# Reading a nanobody interface on proteic killer suppression protein

A glutamate sits between a phenylalanine and a leucine on a helix of our target, proteic killer suppression protein. What should a nanobody offer a charge with such oily neighbours?

Target sequence: MIKSFRHKGLQAFFELGTKAGIQAAHAPKLARQLARLDQAQQPQDMNLPGWGLHSLQGNLNGYWSVSVNGNWRMTFTFEGLDAVLVDYQDYH

Starting nanobody: QLQLVESGGGLVQAGGSLRLSCTASGSIQPAGWFRQGPGKEREFVAYISGDDTDTYYADSVKGRFTISRDNAKNTLYLQMNSLKSEDTAVYYCAARISRRRMSHVWGKGTRVTVSS

The two are predicted to dock like this:
Amino acid sequence: MIKSFRHKGLQAFFELGTKAGIQAAHAPKLARQLARLDQAQQPQDMNLPGWGLHSLQGNLNGYWSVSVNGNWRMTFTFEGLDAVLVDYQDYH
Amino acid sequence: QLQLVESGGGLVQAGGSLRLSCTASGSIQPAGWFRQGPGKEREFVAYISGDDTDTYYADSVKGRFTISRDNAKNTLYLQMNSLKSEDTAVYYCAARISRRRMSHVWGKGTRVTVSS
């Protein structure tokens, strides 16, 4: 289950459906990825075709990334069975 | 059945302040405010998380409006300061019905009119 966000606009999209803090064109895929992440119990549950799940390294060790569109990524880590610190940003 | 009731709207002069309230019944927890101005689409105003730790505001109201909640009363508030004519709208509070479907319910709204 998702328990926390770093990106507050994404959090508002997840909780209230507002696109004010995200790119509107990303909304359909973000909705699918957030719905899956909310049901996930481990990072590997996000390993779906076209999402490009991979682990991050260095000071982001323990974090995971999926591709939203172009250079945009959703990143997260897990505390037990819960997804935490969910973020959404342009990795150009 | 609609379970959200907004109140506190009215007529106020530009530069003035109003405080809106939204009381929910049942198990619904109100979490946000939207507004609809004359002839315009409904737009997002403010969000507060279920544990009250996170807030998010539309750019047009940031620094002027403050969202808060009293969980003991199941009541959501919107403190509106430095009001402008552009803030004239019917204000709606909102709650999430389903986590899985990202579906929402709105109250019937409270009218705010900001006169110059």
């Amino acid at each position: 289950m998702i328990k926390s966000f770093r990106h507050k606009g994404l959090q508002a999209f997840f909780e209230l459906g507002t696109k004010a803090g995200i790119q509107a064109a990303h909304a359909p895929k973000l909705a699918r990825q957030l719905a899956r992440l909310d049901q996930a119990q481990q990072p590997q549950d996000m390993n779906l075709p076209g999402w490009g799940l991979h682990s991050l390294q260095g000071n982001l060790n323990g974090y995971w990334s999926v591709s939203v569109n172009g250079n945009w990524r959703m990143t997260f880590t897990f505390e037990g069975l819960d997804a935490v610190l969910v973020d959404y940003q342009d990795y150009h | 059945q609609l379970q959200l009731v907004e109140s506190g709207g009215g007529l106020v002069q530009a530069g003035g302040s109003l405080r809106l309230s939204c009381t929910a019944s049942g198990s619904i927890q109100p979490a946000g405010w939207f507004r609809q101005g004359p002839g315009k689409e409904r737009e997002f105003v403010a969000y507060i998380s279920g544990d009250d730790t996170d807030t998010y505001y539309a750019d047009s109201v940031k620094g002027r409006f403050t969202i808060s909640r009293d969980n003991a009363k199941n009541t959501l508030y919107l403190q509106m300061n430095s009001l402008k004519s552009e803030d004239t709208a019917v204000y709606y509070c909102a709650a999430r019905i389903s986590r899985r479907r990202m579906s929402h319910v709105w109250g019937k709204g409270t009218r705010v009119t900001v006169s110059s």

All structures and binding effects here are computed, not measured. Numbering runs sequentially along each chain, without an antibody scheme. Each variant is made from, and compared with, the working design, meaning the best so far.

## The binder's loops around the target helix

Binder residues P30 and R101 have no steady hold on the target. True or false: P30A with R101L strengthens binding.

Prediction: False; binding is essentially unchanged, and neither change is kept. A30 rests against target E15 while L101 finds no partner. Small gains and losses elsewhere may cancel.

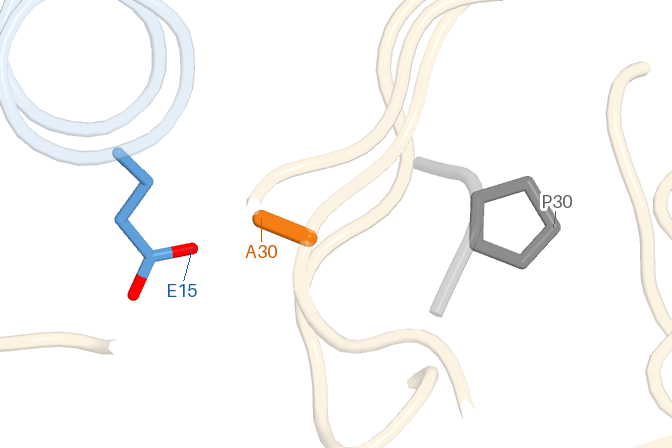
P30A near target E15, with the old binder overlaid on the new pose; old side chains are gray, new ones orange and target residues blue. Only one of the repeated predictions is pictured each time, with dashes for its possible hydrogen bonds; the description keeps to bonds found in a majority of the models.

Does R101L alone, replacing that unengaged arginine, compromise recognition?

Prediction: Yes, recognition is compromised. L101 meets target F13, F14 and A31, but binder R99 and M102 lose their packing against F14, and R99 against target D38. The leucine may gain its place at its neighbours' expense.

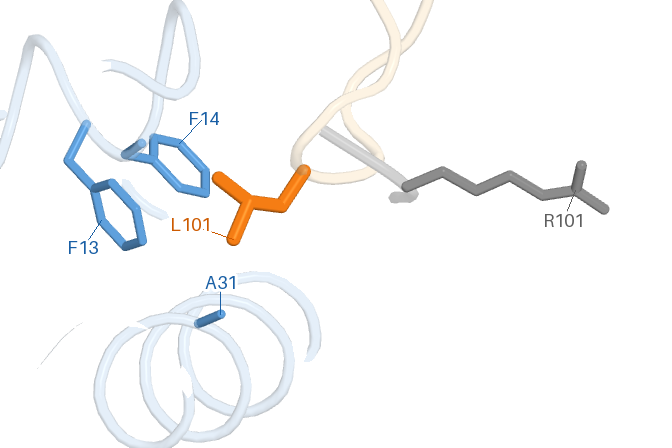
R101L with target F13, F14 and A31.

Binder G32 only grazes target L16. What is the likely effect of G32N?

Prediction: Likely a large loss in binding. No reliable pose emerges, so we can only suspect that a side chain does not fit here.

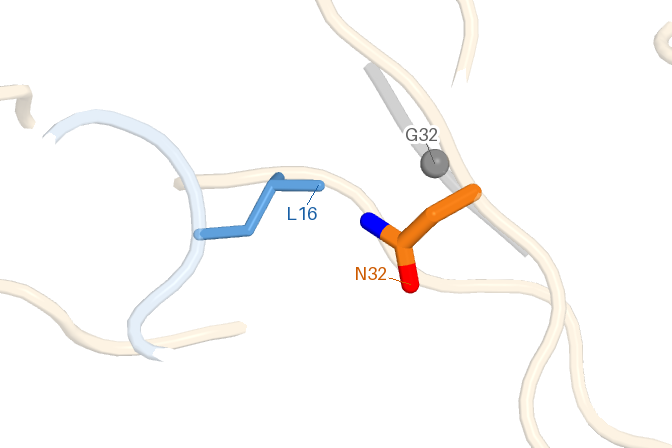
G32N with target L16.

Binder R100 brushes target Q39, while H104 lies against target L16 and hydrogen-bonds to the backbone of E15 and L16. Should R100G with H104L count as a gain-of-binding variant?

Prediction: Yes, it gains binding and becomes the working design. G100 makes no steady contact, and L104 keeps the L16 packing without the hydrogen bonds. Leucine may suit that oily surface, or glycine may relax the loop; we cannot separate them.

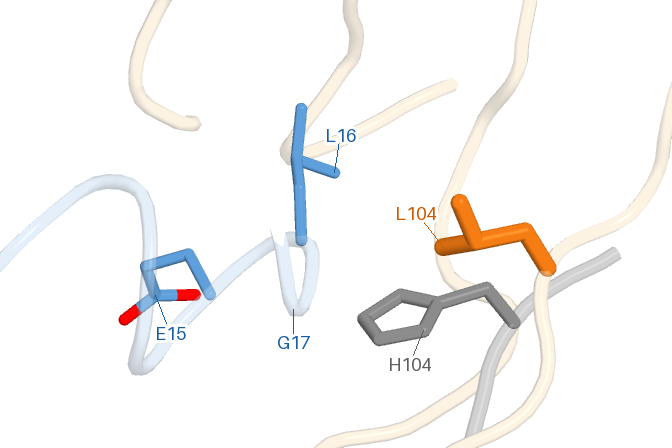
H104L with target E15, L16 and G17.

## The salt bridges and their surroundings

Binder D54 forms a salt bridge with target K8 and a hydrogen bond with Q11. Binder R99 pairs with target D38, bonds to the I2 backbone and leans on F14. True or false: D54I with R99Y strengthens binding.

Prediction: False; binding gets much weaker. I54 still touches K8 and Q11, but without the polar bonds, and Y99 has no lasting contact. Either lost salt bridge could contribute.

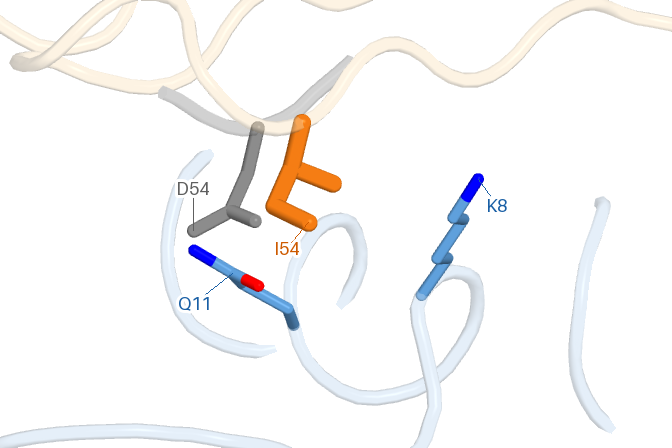
D54I with target K8 and Q11.

Now take binder R99 alone, with its links to target I2, F14 and D38. Does R99S compromise recognition?

Prediction: Yes, severely. Serine holds none of these partners, probably because it is short and uncharged. Binder R101 steps in at F14 and D38, yet does not make up the loss.

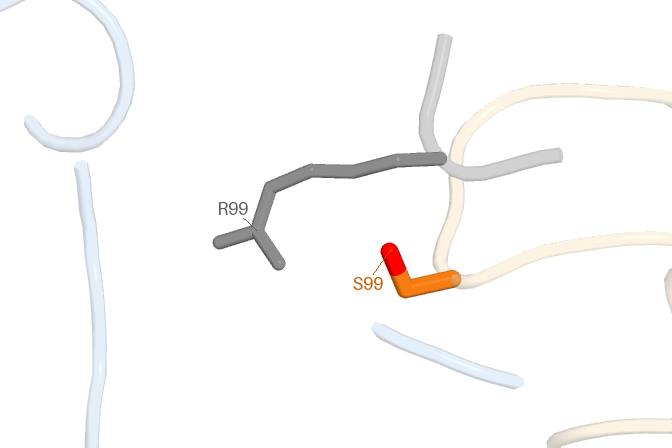
R99S, with the old binder overlaid on the new pose.

Binder R96 forms a salt bridge with target E15 and bonds to the backbone of F14 and E15. What is the likely effect of R96Y together with R99T, which replaces the partner of target D38?

Prediction: Likely a large loss in binding. The pose is too uncertain to read contacts from, though losing R99 could be explanation enough.

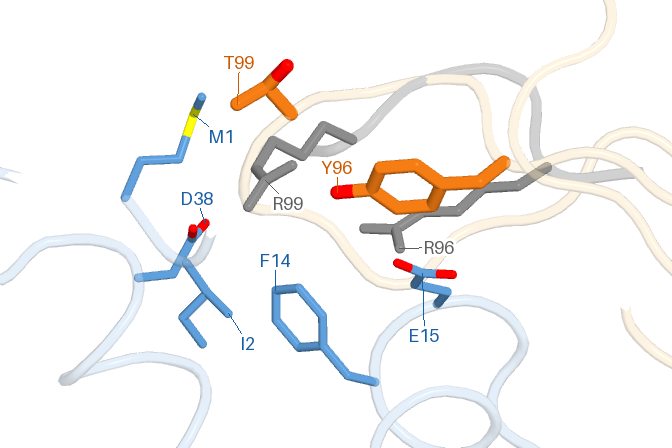
R96Y and R99T with target M1, I2, F14, E15 and D38.

Binder R101 still lacks a steady partner. With G100 and L104 now present, does the R101L variant bind less or more avidly than the working design?

Prediction: About equally avidly, and the change is not kept. This time L101 does not settle on the target and its neighbours keep their contacts, which may explain why the earlier penalty disappears.

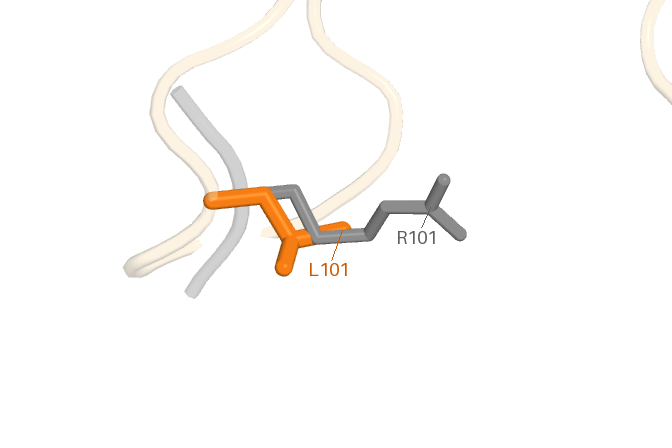
R101L, with no target residue near enough to draw.

## The helix face and the target's N-terminus

Binder Y47 covers target Q11, A12, E15 and L16 and hydrogen-bonds to Q11, while binder R96 pairs with E15. Is Y47N with R96K a gain-of-binding variant?

Prediction: No, it loses binding. N47 touches A12 and L16 and bonds to E15 but gives up Q11; K96 keeps only a bond to the target's F14 backbone. The missing aromatic ring is a plausible cause, though it is not tested alone.

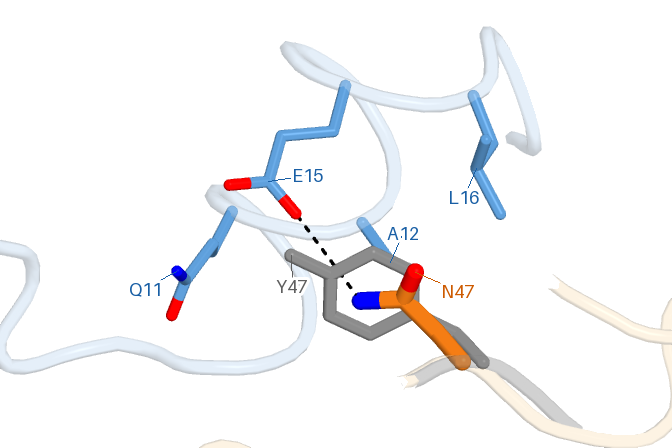
Y47N with target Q11, A12, E15 and L16.

Binder P30 now rests against target E15. True or false: P30E strengthens binding.

Prediction: False; binding gets much weaker. E30 still touches E15, bringing negative charges together, and their repulsion is the likely cost. The earlier neutral variant containing alanine suggests that proline itself is not essential.

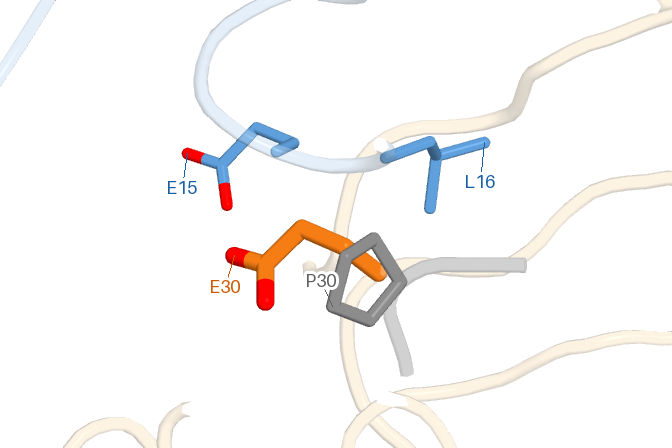
P30E with target E15 and L16.

Return to binder R99, which engages target I2, F14 and D38. Does R99K, with the same charge, compromise recognition?

Prediction: Yes, recognition is compromised. K99 merely skims target M1, I2, F14 and E15, and binder R96 loses its salt bridge. Charge alone seems insufficient: arginine's flat guanidinium group reaches farther and can hydrogen-bond in several directions.

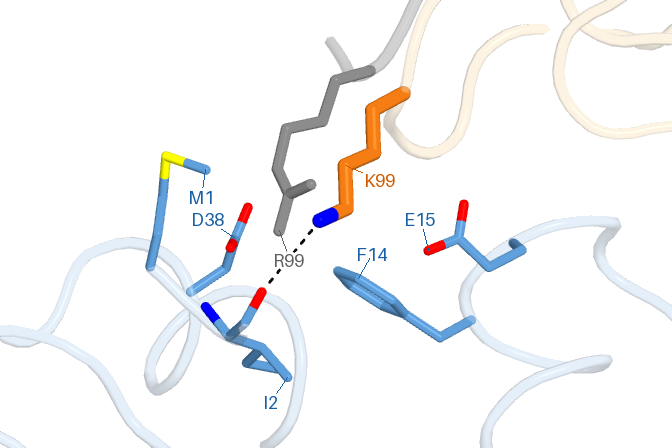
R99K with target M1, I2, F14, E15 and D38.

Binder Y56 lies across target K8, G9, A12 and G21. What is the likely effect of Y56Q combined with R99Y, at the contact with target I2, F14 and D38?

Prediction: Likely a large loss, with no trustworthy pose. Because replacing R99 is costly by itself, we learn little about Y56.

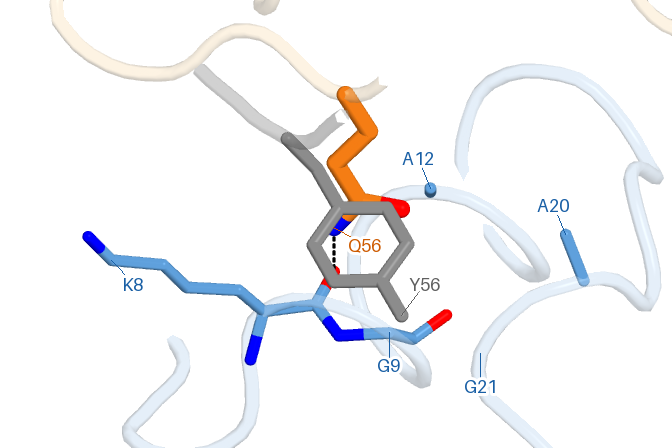
Y56Q with target K8, G9, A12, A20 and G21.

## The helix's polar side chains and the nearby loops

Binder A31 scarcely reaches target L16, and D54 bonds to target K8 and Q11. Does the variant with A31F and D54Q bind less or more avidly than the working design?

Prediction: Far less avidly. F31 gains packing against L16, but Q54 only touches Q11, and binder P30 leaves target E15. The lost charge pair, crowding by the new ring, or both may be responsible.

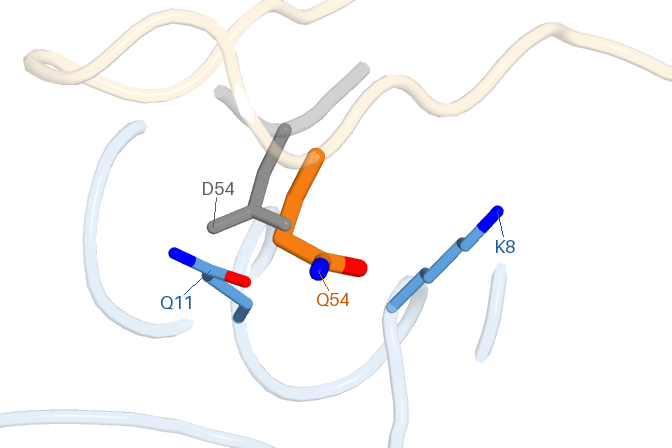
D54Q with target K8 and Q11.

Binder D54 and R96 pair with target K8 and E15, respectively. Should D54T with R96H be considered a gain-of-binding variant?

Prediction: No, it loses binding. T54 keeps its packing and the bond to target Q11, and H96 touches E15 and bonds to its backbone. Both salt bridges vanish, and this variant alone cannot tell us whether either matters.

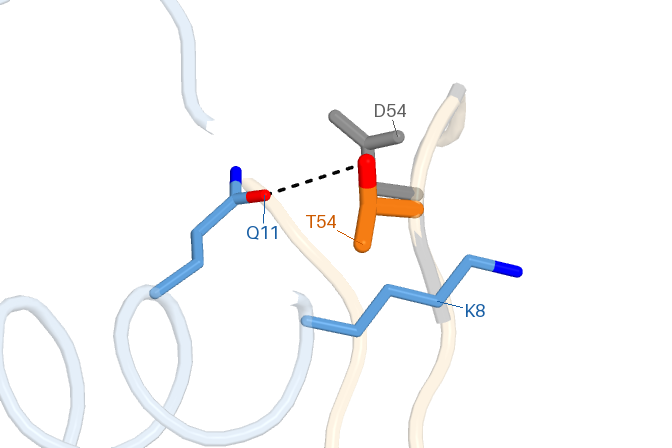
D54T with target K8 and Q11.

Binder R96 holds the charge of target E15 and the backbone of F14 and E15. True or false: R96S strengthens binding.

Prediction: True, binding improves, and the change joins the working design. S96 only grazes target E15 and L16, while binder Y47 gains a hydrogen bond to E15. Perhaps fitting arginine here and stripping away its water costs more than its bonds repay. The earlier losses involving position 96 may therefore reflect the accompanying changes or the bulkier replacements.

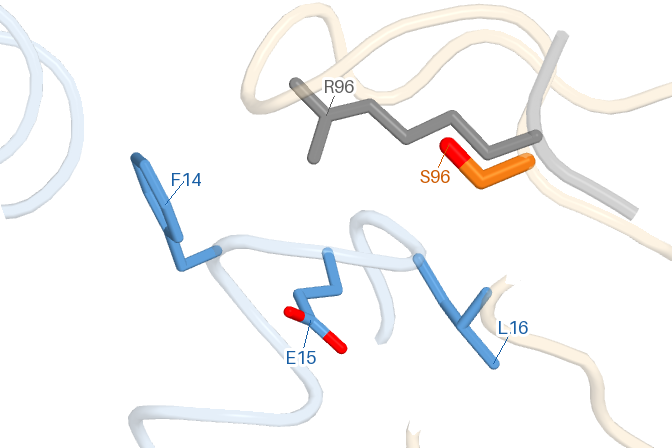
R96S with target F14, E15 and L16.

Neither I28 nor R101 of the binder touches the target consistently. Does I28M with R101L compromise recognition?

Prediction: Yes, severely. Neither new side chain engages the target, yet binder Y47 loses its bond to target Q11, and binder M102 leaves target A31. The loops may shift, but the contacts do not explain so large a loss.

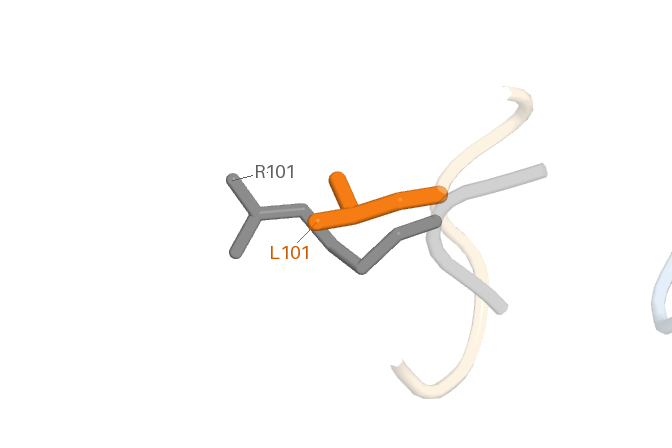
R101L, with no target residue in drawing range.

## The whole interface

The best design carries R96S, R100G and H104L. It is predicted to bind far better than the start, with a confidently modelled interface.

Final sequence: QLQLVESGGGLVQAGGSLRLSCTASGSIQPAGWFRQGPGKEREFVAYISGDDTDTYYADSVKGRFTISRDNAKNTLYLQMNSLKSEDTAVYYCAASISRGRMSLVWGKGTRVTVSS

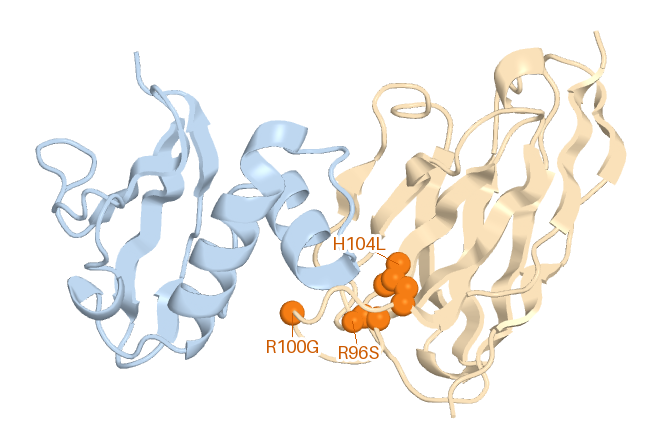
The final complex, with the target pale blue, the binder pale orange and the changed side chains as orange spheres.

So what does this target want? The predictions most clearly favor arginine at binder position 99, joining target D38, the I2 backbone and F14. They also favor a small serine over arginine at 96, and glycine at 100 together with leucine at 104, which lies against target L16.

Along the helix, the favored design keeps aromatic Y47 and Y56 and an acidic D54 facing target K8, although that evidence comes only from paired changes. Binder F34, F44 and M102 add hydrophobic packing that remains untested.

The predictions argue against replacing R99, even with lysine, against an acid at 30 beside target E15, and against asparagine in place of G32. Leucine at 101 offers no predicted gain.